The chemical problem at this site was how to fit a surface where aromatic and aliphatic side chains lay among charges of both signs, spread over helices, strands and loops. The target was a RimJ/RimL-family protein N-acetyltransferase from Marininema, and the binder was a nanobody, numbered here sequentially along its chain. All structures and binding outcomes were computational estimates, and none was measured.

Target sequence: MEDQAIHQESKQQFTIRKLKPTDAAAYREIRLRSLREHPEAFASDVEDSEAYNEDLSRFADQLQERPGQFLLGAIAQDGLLKGIAGLVQYDKKKLMHKGMLWGMYVAPEIRGHGMGRRLVDSVIEEARQIANLEQIYLCVVSDNHVAKGLYERIGFTTFGREPHAMKLGGQYLDEEHMVLFL

Starting nanobody, the first template: QVQLVESGGGLVQAGGSLRLSCAVSGRTYGVFGTGWFRQAPGKEREFVATINYLMDDTLYADSVKGRFTISRDTAKNMVFLQMNSLKIEDTALYYCAVAVDPRYMSSKRPEKYDYWGQGTQVTVSS

Predicted complex (target, then binder):
Amino acid sequence: MEDQAIHQESKQQFTIRKLKPTDAAAYREIRLRSLREHPEAFASDVEDSEAYNEDLSRFADQLQERPGQFLLGAIAQDGLLKGIAGLVQYDKKKLMHKGMLWGMYVAPEIRGHGMGRRLVDSVIEEARQIANLEQIYLCVVSDNHVAKGLYERIGFTTFGREPHAMKLGGQYLDEEHMVLFL
Amino acid sequence: QVQLVESGGGLVQAGGSLRLSCAVSGRTYGVFGTGWFRQAPGKEREFVATINYLMDDTLYADSVKGRFTISRDTAKNMVFLQMNSLKIEDTALYYCAVAVDPRYMSSKRPEKYDYWGQGTQVTVSS
Repeated sequence: MEDQAIHQESKQQFTIRKLKPTDAAAYREIRLRSLREHPEAFASDVEDSEAYNEDLSRFADQLQERPGQFLLGAIAQDGLLKGIAGLVQYDKKKLMHKGMLWGMYVAPEIRGHGMGRRLVDSVIEEARQIANLEQIYLCVVSDNHVAKGLYERIGFTTFGREPHAMKLGGQYLDEEHMVLFL
Repeated sequence: QVQLVESGGGLVQAGGSLRLSCAVSGRTYGVFGTGWFRQAPGKEREFVATINYLMDDTLYADSVKGRFTISRDTAKNMVFLQMNSLKIEDTALYYCAVAVDPRYMSSKRPEKYDYWGQGTQVTVSS
């Protein structure tokens, strides 16, 4: 335990923290970047979103402190936001024991340094502080073996596959449905 | 509870414009998306547009893309549907609906939405 904490030099070069409304501009930038790189992760096209996303107040609102909702950011040594991962708790009486991991993105230049693992571990740590939350769901494209493998190593287990979850460019993508019990 | 009130409907000539409003009140944090749906007499309720609040994404039915724009004003808890270049075929009762299950925040399917307004009538005349 102490050796892992002492020798986590990549953590010292990257700060993981909750994003705040004052991070709205940086959040907007990484959202637009992720949309350009991974259009399959979004319902809308970049062009449809361009004018709508000029207003920073929407991004600041998304980052407002709310019960059962947060977004973590990985801040690189250069001060730039390079990764994000979020959690939302379901807001319905019979479903409040559940949450969803969403918005996972790690910039290519910091991949391969365990940043994805660190972000998800941090989301889980924060999730344990949320009242009534007992489990976390996520969906991942079945062909994304890297992300699926990461989630499995963390302790997520697949409980279903949704065939043809998305149609993109004339091709169908299946999604894996996974759960972690806290 | 979440409450929804639509407004802005009315009679308009083909080629004209209307702006529908959806006031979202009550317990509003934990709402993850708002959709507009419409129902013409004798037809099933159909998807028009949706906006999700986590990814800030919008999605439109093919029949309205390029003519209709969904937007929101977070300070006022309002969602809008700007409808331009209206056609007779756009005549319908228009509903707003909200999703509180984040899995369905961009859904085109009416049954995935948790709270519904009573609707506002849009009538397009030639």

The first mutant combined L54G in CDR2 with D114N in CDR3. Leu54 had rested against the target's strand residues Val88 and Trp102, and Asp114 had formed a salt bridge with target Lys92. The modelled interaction became much weaker, and no reliable pose emerged. Lost hydrophobic bulk, lost charge or both could have been responsible.

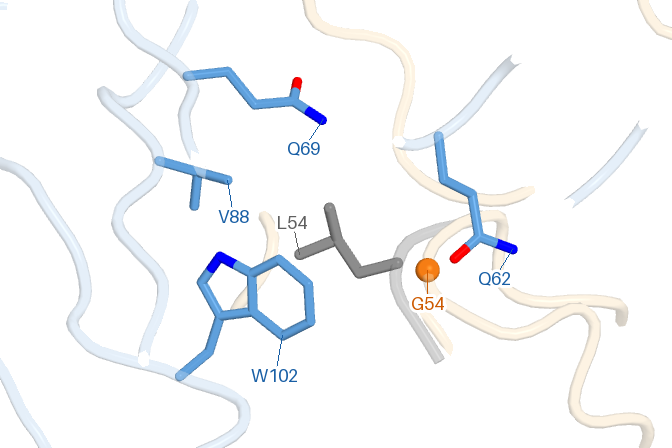
L54G laid onto the template's pose, with the old side chain gray, the new residue orange and target Gln62, Val88 and Trp102 blue. The close-ups each come from a single predicted structure, whose polar contacts are dashed; the text counts only contacts that most of the models share.

G30K and F32K placed lysines in CDR1, where Gly30 had grazed target Asp91 and Phe32 had leaned on target Val88. This mutant was predicted to bind more weakly. Its placement was uncertain, but a charge beside the nonpolar valine may have been unfavorable, as may a long side chain in place of glycine.

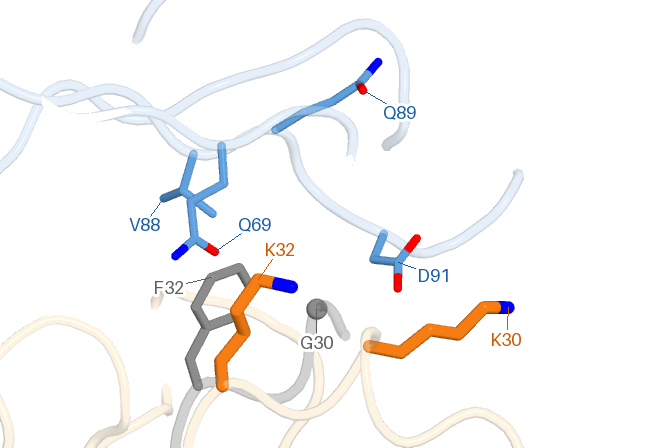
G30K and F32K with target Gln69, Val88 and Asp91.

D101S shortened and neutralized a CDR3 aspartate that had only brushed target Tyr90. Predicted binding fell sharply, leaving no dependable pose. So slight a contact did not explain the loss; the aspartate may have helped shape its own loop.

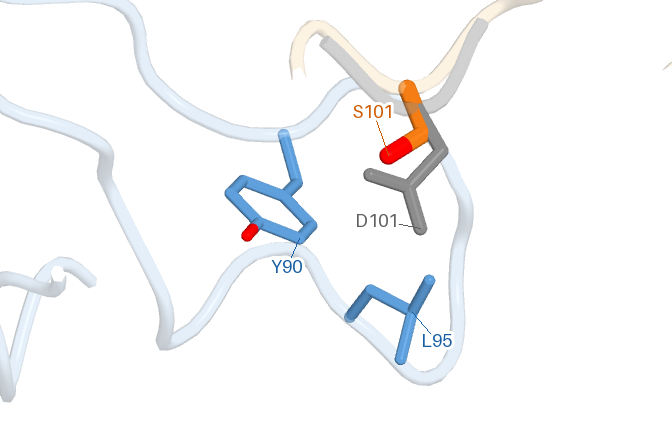
D101S overlaid on the template's pose, near target Tyr90 and Leu95.

L54W enlarged the CDR2 leucine that lay against target Val88 and Trp102. The modelled interaction was far weaker. The nanobody could not be placed with confidence, perhaps because a space that accommodated leucine could not take a rigid indole.

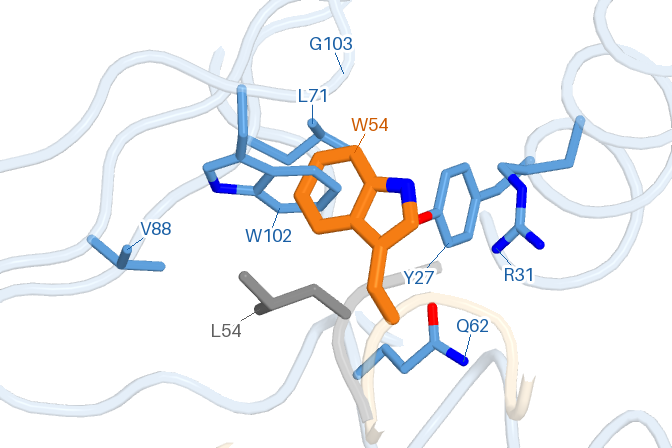
L54W superimposed on the template's pose, among target Tyr27, Gln62, Val88 and Trp102.

In CDR2, D57Q replaced an aspartate that had paired with target Arg31, touched target Phe42 and hydrogen-bonded to target Ser44. The mutant was predicted to bind much more weakly. No trustworthy pose was available, but the longer, neutral glutamine probably fitted this polar network poorly.

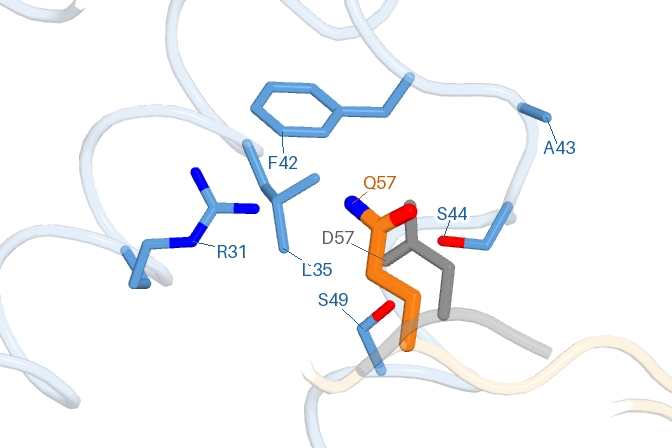
D57Q with target Arg31, Phe42, Ala43 and Ser44.

D101Q put a longer amide at the CDR3 position that had skimmed target Tyr90. Computed binding weakened greatly, and the geometry was unresolved. Since serine had fared similarly, the aspartate's charge or exact shape seemed to matter in a way its target contacts did not reveal.

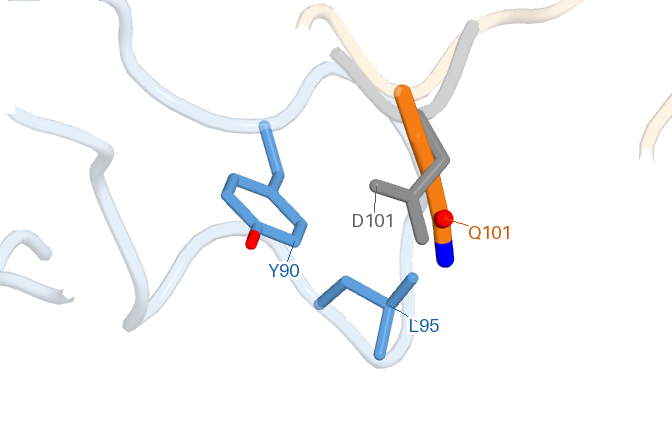
D101Q laid onto the template's pose, beside target Tyr90 and Leu95.

The next mutant joined L59I in CDR2 to P102R in CDR3. Leu59 had scarcely reached target Ala43, whereas Pro102 had nestled against target Val88, Tyr90 and Met100. The modelled interaction got much weaker, with no credible pose. A long cation in that hydrophobic patch was a plausible cause, though its effect was not separated from that of L59I.

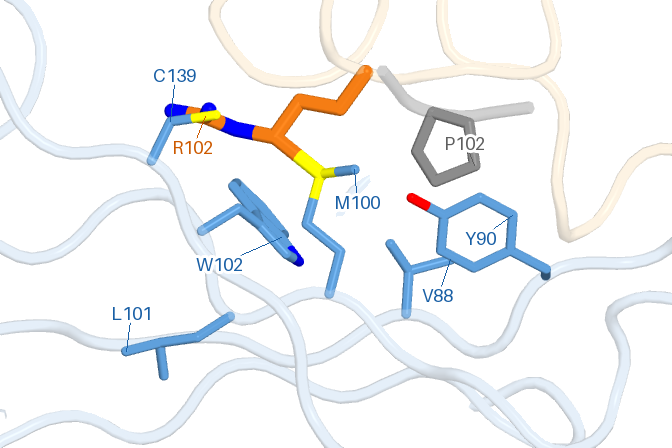
P102R with target Val88, Tyr90, Met100 and Trp102.

R103K and D114S both altered CDR3, where Arg103 had sat near the like charge of target Lys98 and Asp114 had paired with target Lys92. Much weaker binding was predicted, and the new contacts could not be read reliably. Lysine kept the potentially repulsive charge while serine gave up the salt bridge, but neither could be blamed alone.

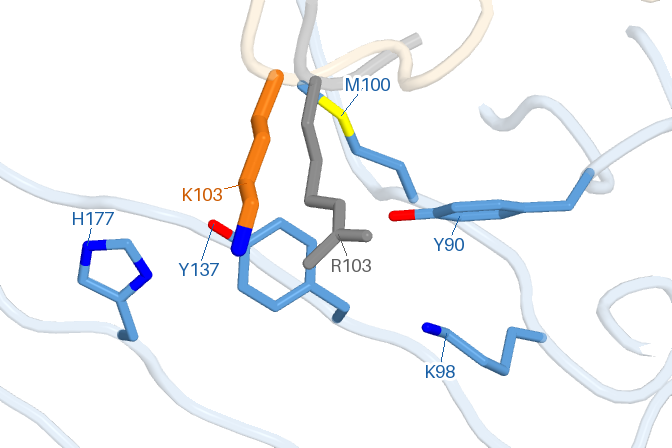
R103K with target Tyr90, Lys98 and Tyr137.

D56Q exchanged acid for amide in CDR2, where Asp56 had lain against the target's helical residues Tyr52 and Arg58 and formed a salt bridge with the arginine. The modelled interaction became much stronger, and this mutant became the template. Gln56 hydrogen-bonded to target Gln62 and the backbone of target Arg58, made a backbone hydrogen bond with target Asn53, and packed against target Phe59. Binder Leu54 gained a backbone hydrogen bond to target Gln62, and binder Asp57 added contacts with target Ala43 and Ser44.

The longer side chain, able to both donate and accept hydrogen bonds, probably suited this helical surface better. That apparently outweighed the loss of its own salt bridge, of those from binder Asp57 to target Arg31 and binder Arg72 to target Asp61, and of a backbone hydrogen bond from binder Met55 to target Arg31.

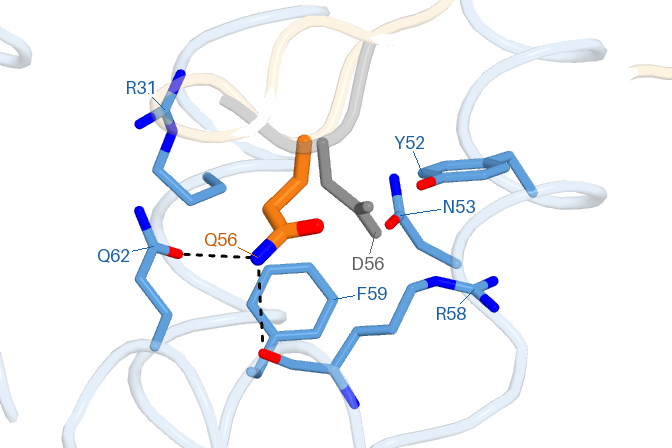
D56Q with target Tyr52, Asn53, Arg58, Phe59 and Gln62.

Y29K replaced a CDR1 tyrosine that, in this template, had only glanced off target Arg66, Pro67, Gln69 and Asp91. Predicted binding was essentially unchanged, and the template was kept. Lys29 found no stable partner, while binder Met55 regained its backbone bond to target Arg31 and binder Asp101 lost its packing against target Tyr90. Position 29 appeared to contribute little here.

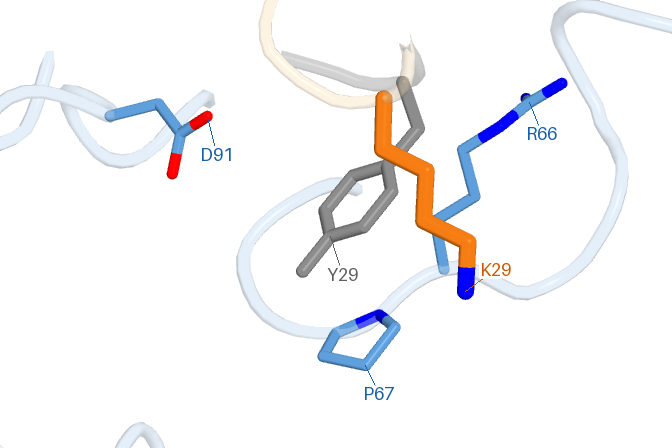
Y29K with target Arg66, Pro67 and Asp91.

Q56G removed the CDR2 side chain from the residue that engaged target Asn53, Arg58, Phe59 and Gln62. The mutant was predicted to bind far more weakly. Glycine made only faint contact with target Tyr52 and Gln62; binder Ile51 also came away from target Tyr52, and binder Asp57 lost its packing with target Phe42 and its hydrogen bond to target Ala43. The glutamine thus seemed to help seat its neighbors.

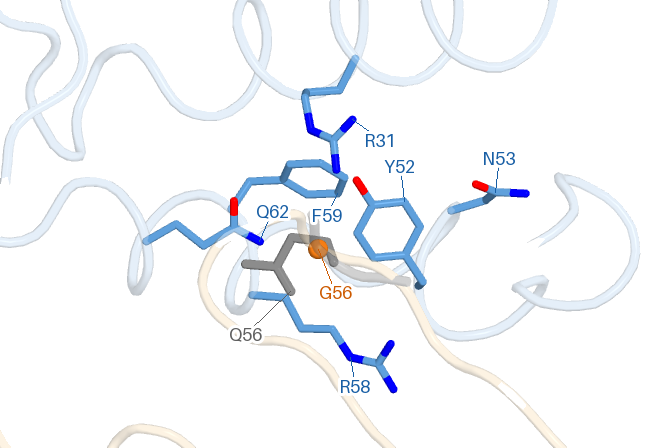
Q56G with target Tyr52, Arg58, Phe59 and Gln62.

D101M and P102M introduced adjacent methionines into CDR3. Asp101 had rested on target Tyr90, and Pro102 on target Val88, Tyr90 and Met100. The modelled interaction weakened severely, without a well-defined pose. Hydrophobic character alone was apparently insufficient, perhaps because the loop depended on the aspartate, the proline's rigidity or both.

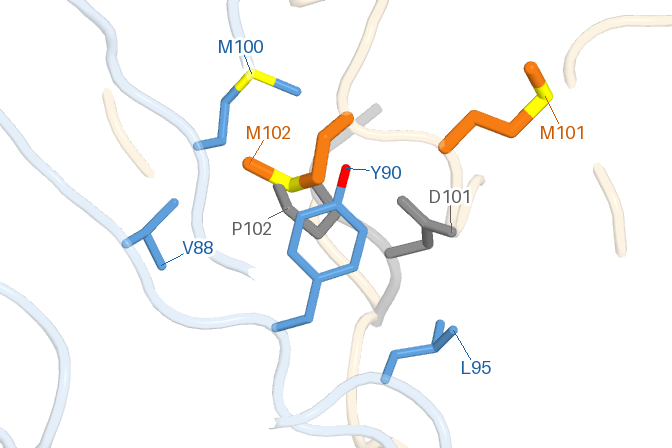
D101M and P102M with target Val88, Tyr90, Leu95 and Met100.

L54I and M55Y changed neighboring CDR2 residues. Leu54 had touched target Val88 and Trp102 and made a backbone hydrogen bond to target Gln62, while Met55 had lain among target Arg31, Phe42 and Trp102. Predicted binding dropped steeply. Ile54 kept its other contacts but lost target Val88. Tyr55 retained the methionine's partners and added hydrogen bonds to target Arg31 and Gly103, yet binder Gln56 lost its hydrogen bond to target Gln62, and binder Asp57 loosened from target Phe42 and Ala43. Either new shape could have displaced the loop.

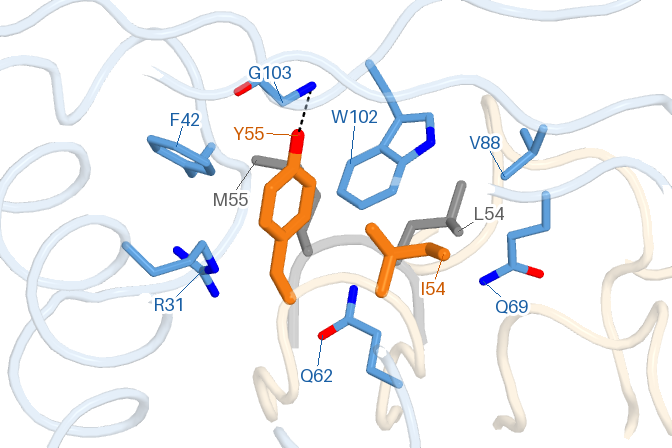
L54I and M55Y with target Arg31, Phe42, Val88, Trp102 and Gly103.

Another mutant carried L59N in CDR2 and R103G in CDR3. Leu59 had contacted target Ala43, and Arg103 had packed against target Tyr90 and Tyr137, close to target Lys98. The computed interaction was much weaker, and its geometry was uncertain. Any relief of charge repulsion was presumably outweighed by lost packing at either position or by a more flexible CDR3.

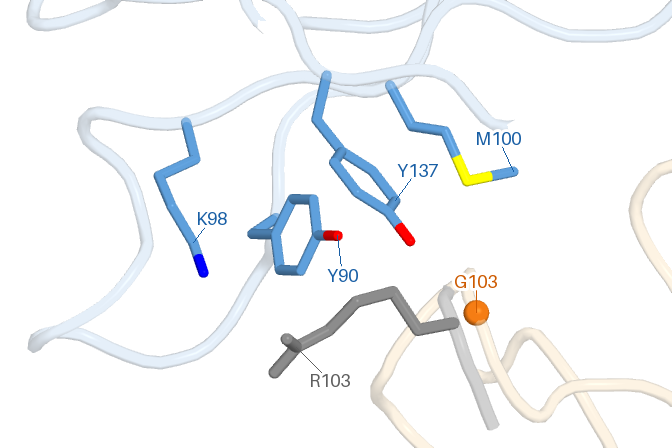
R103G with target Tyr90, Lys98, Met100 and Tyr137.

M55W alone enlarged the CDR2 methionine that touched target Arg31, Phe42 and Trp102. This mutant was predicted to bind much more weakly. Trp55 kept those partners and reached target Ile84 and Gly103, and binder Asp57 recovered its salt bridge with target Arg31. However, binder Gln56 lost its packing against target Phe59 and its hydrogen bonds to target Asn53 and Gln62. As in the tyrosine-bearing mutant, a ring at position 55 seemed to gain contacts at the glutamine's expense.

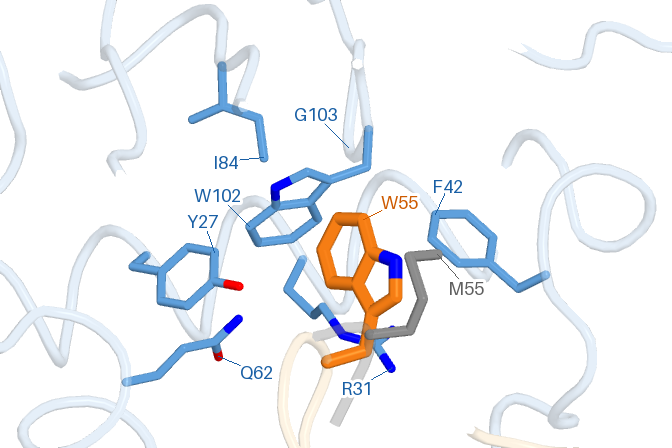
M55W with target Arg31, Phe42, Ile84, Trp102 and Gly103.

V31T in CDR1 was paired with V100L in CDR3. Val31 had lacked a consistent target contact, and Val100 had leaned on target Lys92. The mutant was predicted to bind more tightly and became the template. Thr31 now met target Gln69, Leu100 stayed against target Lys92, binder Tyr53 reached target Gln62, and binder Met55 regained its backbone bond to target Arg31. Binder Phe32 left target Val88, and binder Gln56 gave up its hydrogen bonds to target Asn53 and Arg58. Threonine may have suited its polar neighbor, or leucine may have better covered the lysine's aliphatic stem; neither substitution was tested alone.

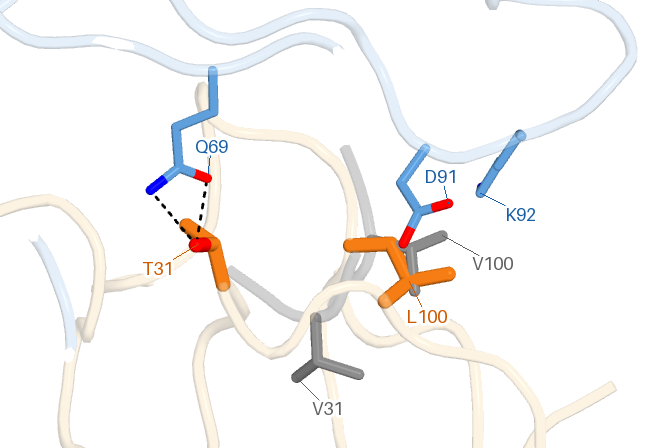
V31T and V100L with target Gln69, Asp91 and Lys92.

L54A and Q56V put smaller nonpolar residues in CDR2. Leu54 had packed against target Val88 and Trp102, while Gln56 had hydrogen-bonded to target Tyr52 and Gln62 and touched target Arg58 and Phe59. The modelled interaction became far weaker. Ala54 kept only the backbone bond to target Gln62, and Val56 touched target Phe59 and Gln62 without hydrogen bonding. Binder Tyr29, Tyr53 and Met55 also lost packing. Reduced hydrophobic cover, the missing amide or both probably accounted for the decline.

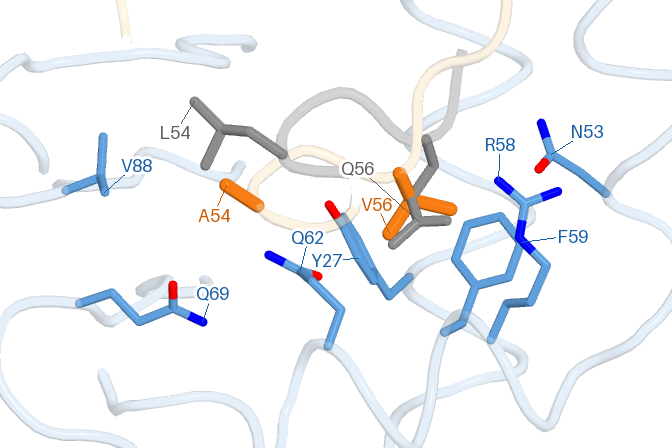
L54A and Q56V with target Arg58, Phe59, Gln62 and Val88.

The best design overall carried V31T, D56Q and V100L. It was predicted to bind much more tightly than the starting nanobody, with moderate confidence in the modelled interface.

Final sequence: QVQLVESGGGLVQAGGSLRLSCAVSGRTYGTFGTGWFRQAPGKEREFVATINYLMQDTLYADSVKGRFTISRDTAKNMVFLQMNSLKIEDTALYYCAVALDPRYMSSKRPEKYDYWGQGTQVTVSS

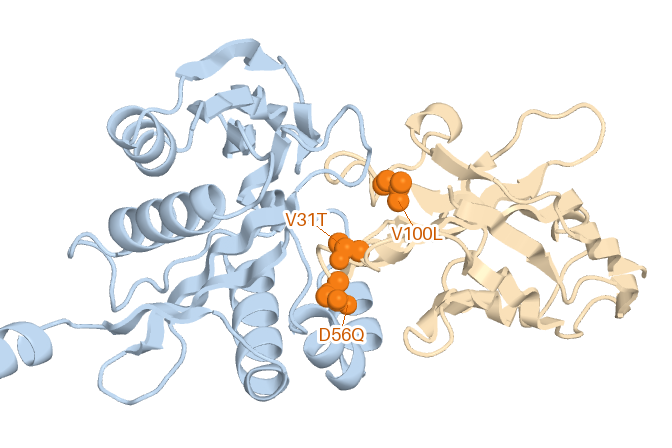
The whole final complex, with the target pale blue, the binder pale orange and the side chains changed by V31T, D56Q and V100L as orange spheres.

The predictions favored an interface carried by a closely fitted CDR2. Glutamine at binder position 56, hydrogen-bonding to the helical surface around target Gln62, gave the only gain traceable to a single substitution. Beside it, they favored leucine at 54 against target Val88 and Trp102, flexible methionine at 55 against target Arg31 and Phe42, and short, acidic aspartate at 57 against the backbone of target Ala43 and Ser44.

In the binder's CDR3, the predictions favored keeping Asp101. Paired substitutions gave less direct support for Pro102 on the target's hydrophobic patch, Arg103 against target Tyr137 and Asp114 opposite target Lys92, and binder Thr31 and Leu100 were supported only as a pair. The changes to avoid, on this computed evidence, were large aromatics at 54 or 55, glycine at 56, neutral replacements for the aspartates at 57 and 101, and probably smaller residues at 54 or the lysine pair at 30 and 32. Added contacts did not improve predicted binding when they cost binder Gln56 its hydrogen bond to target Gln62.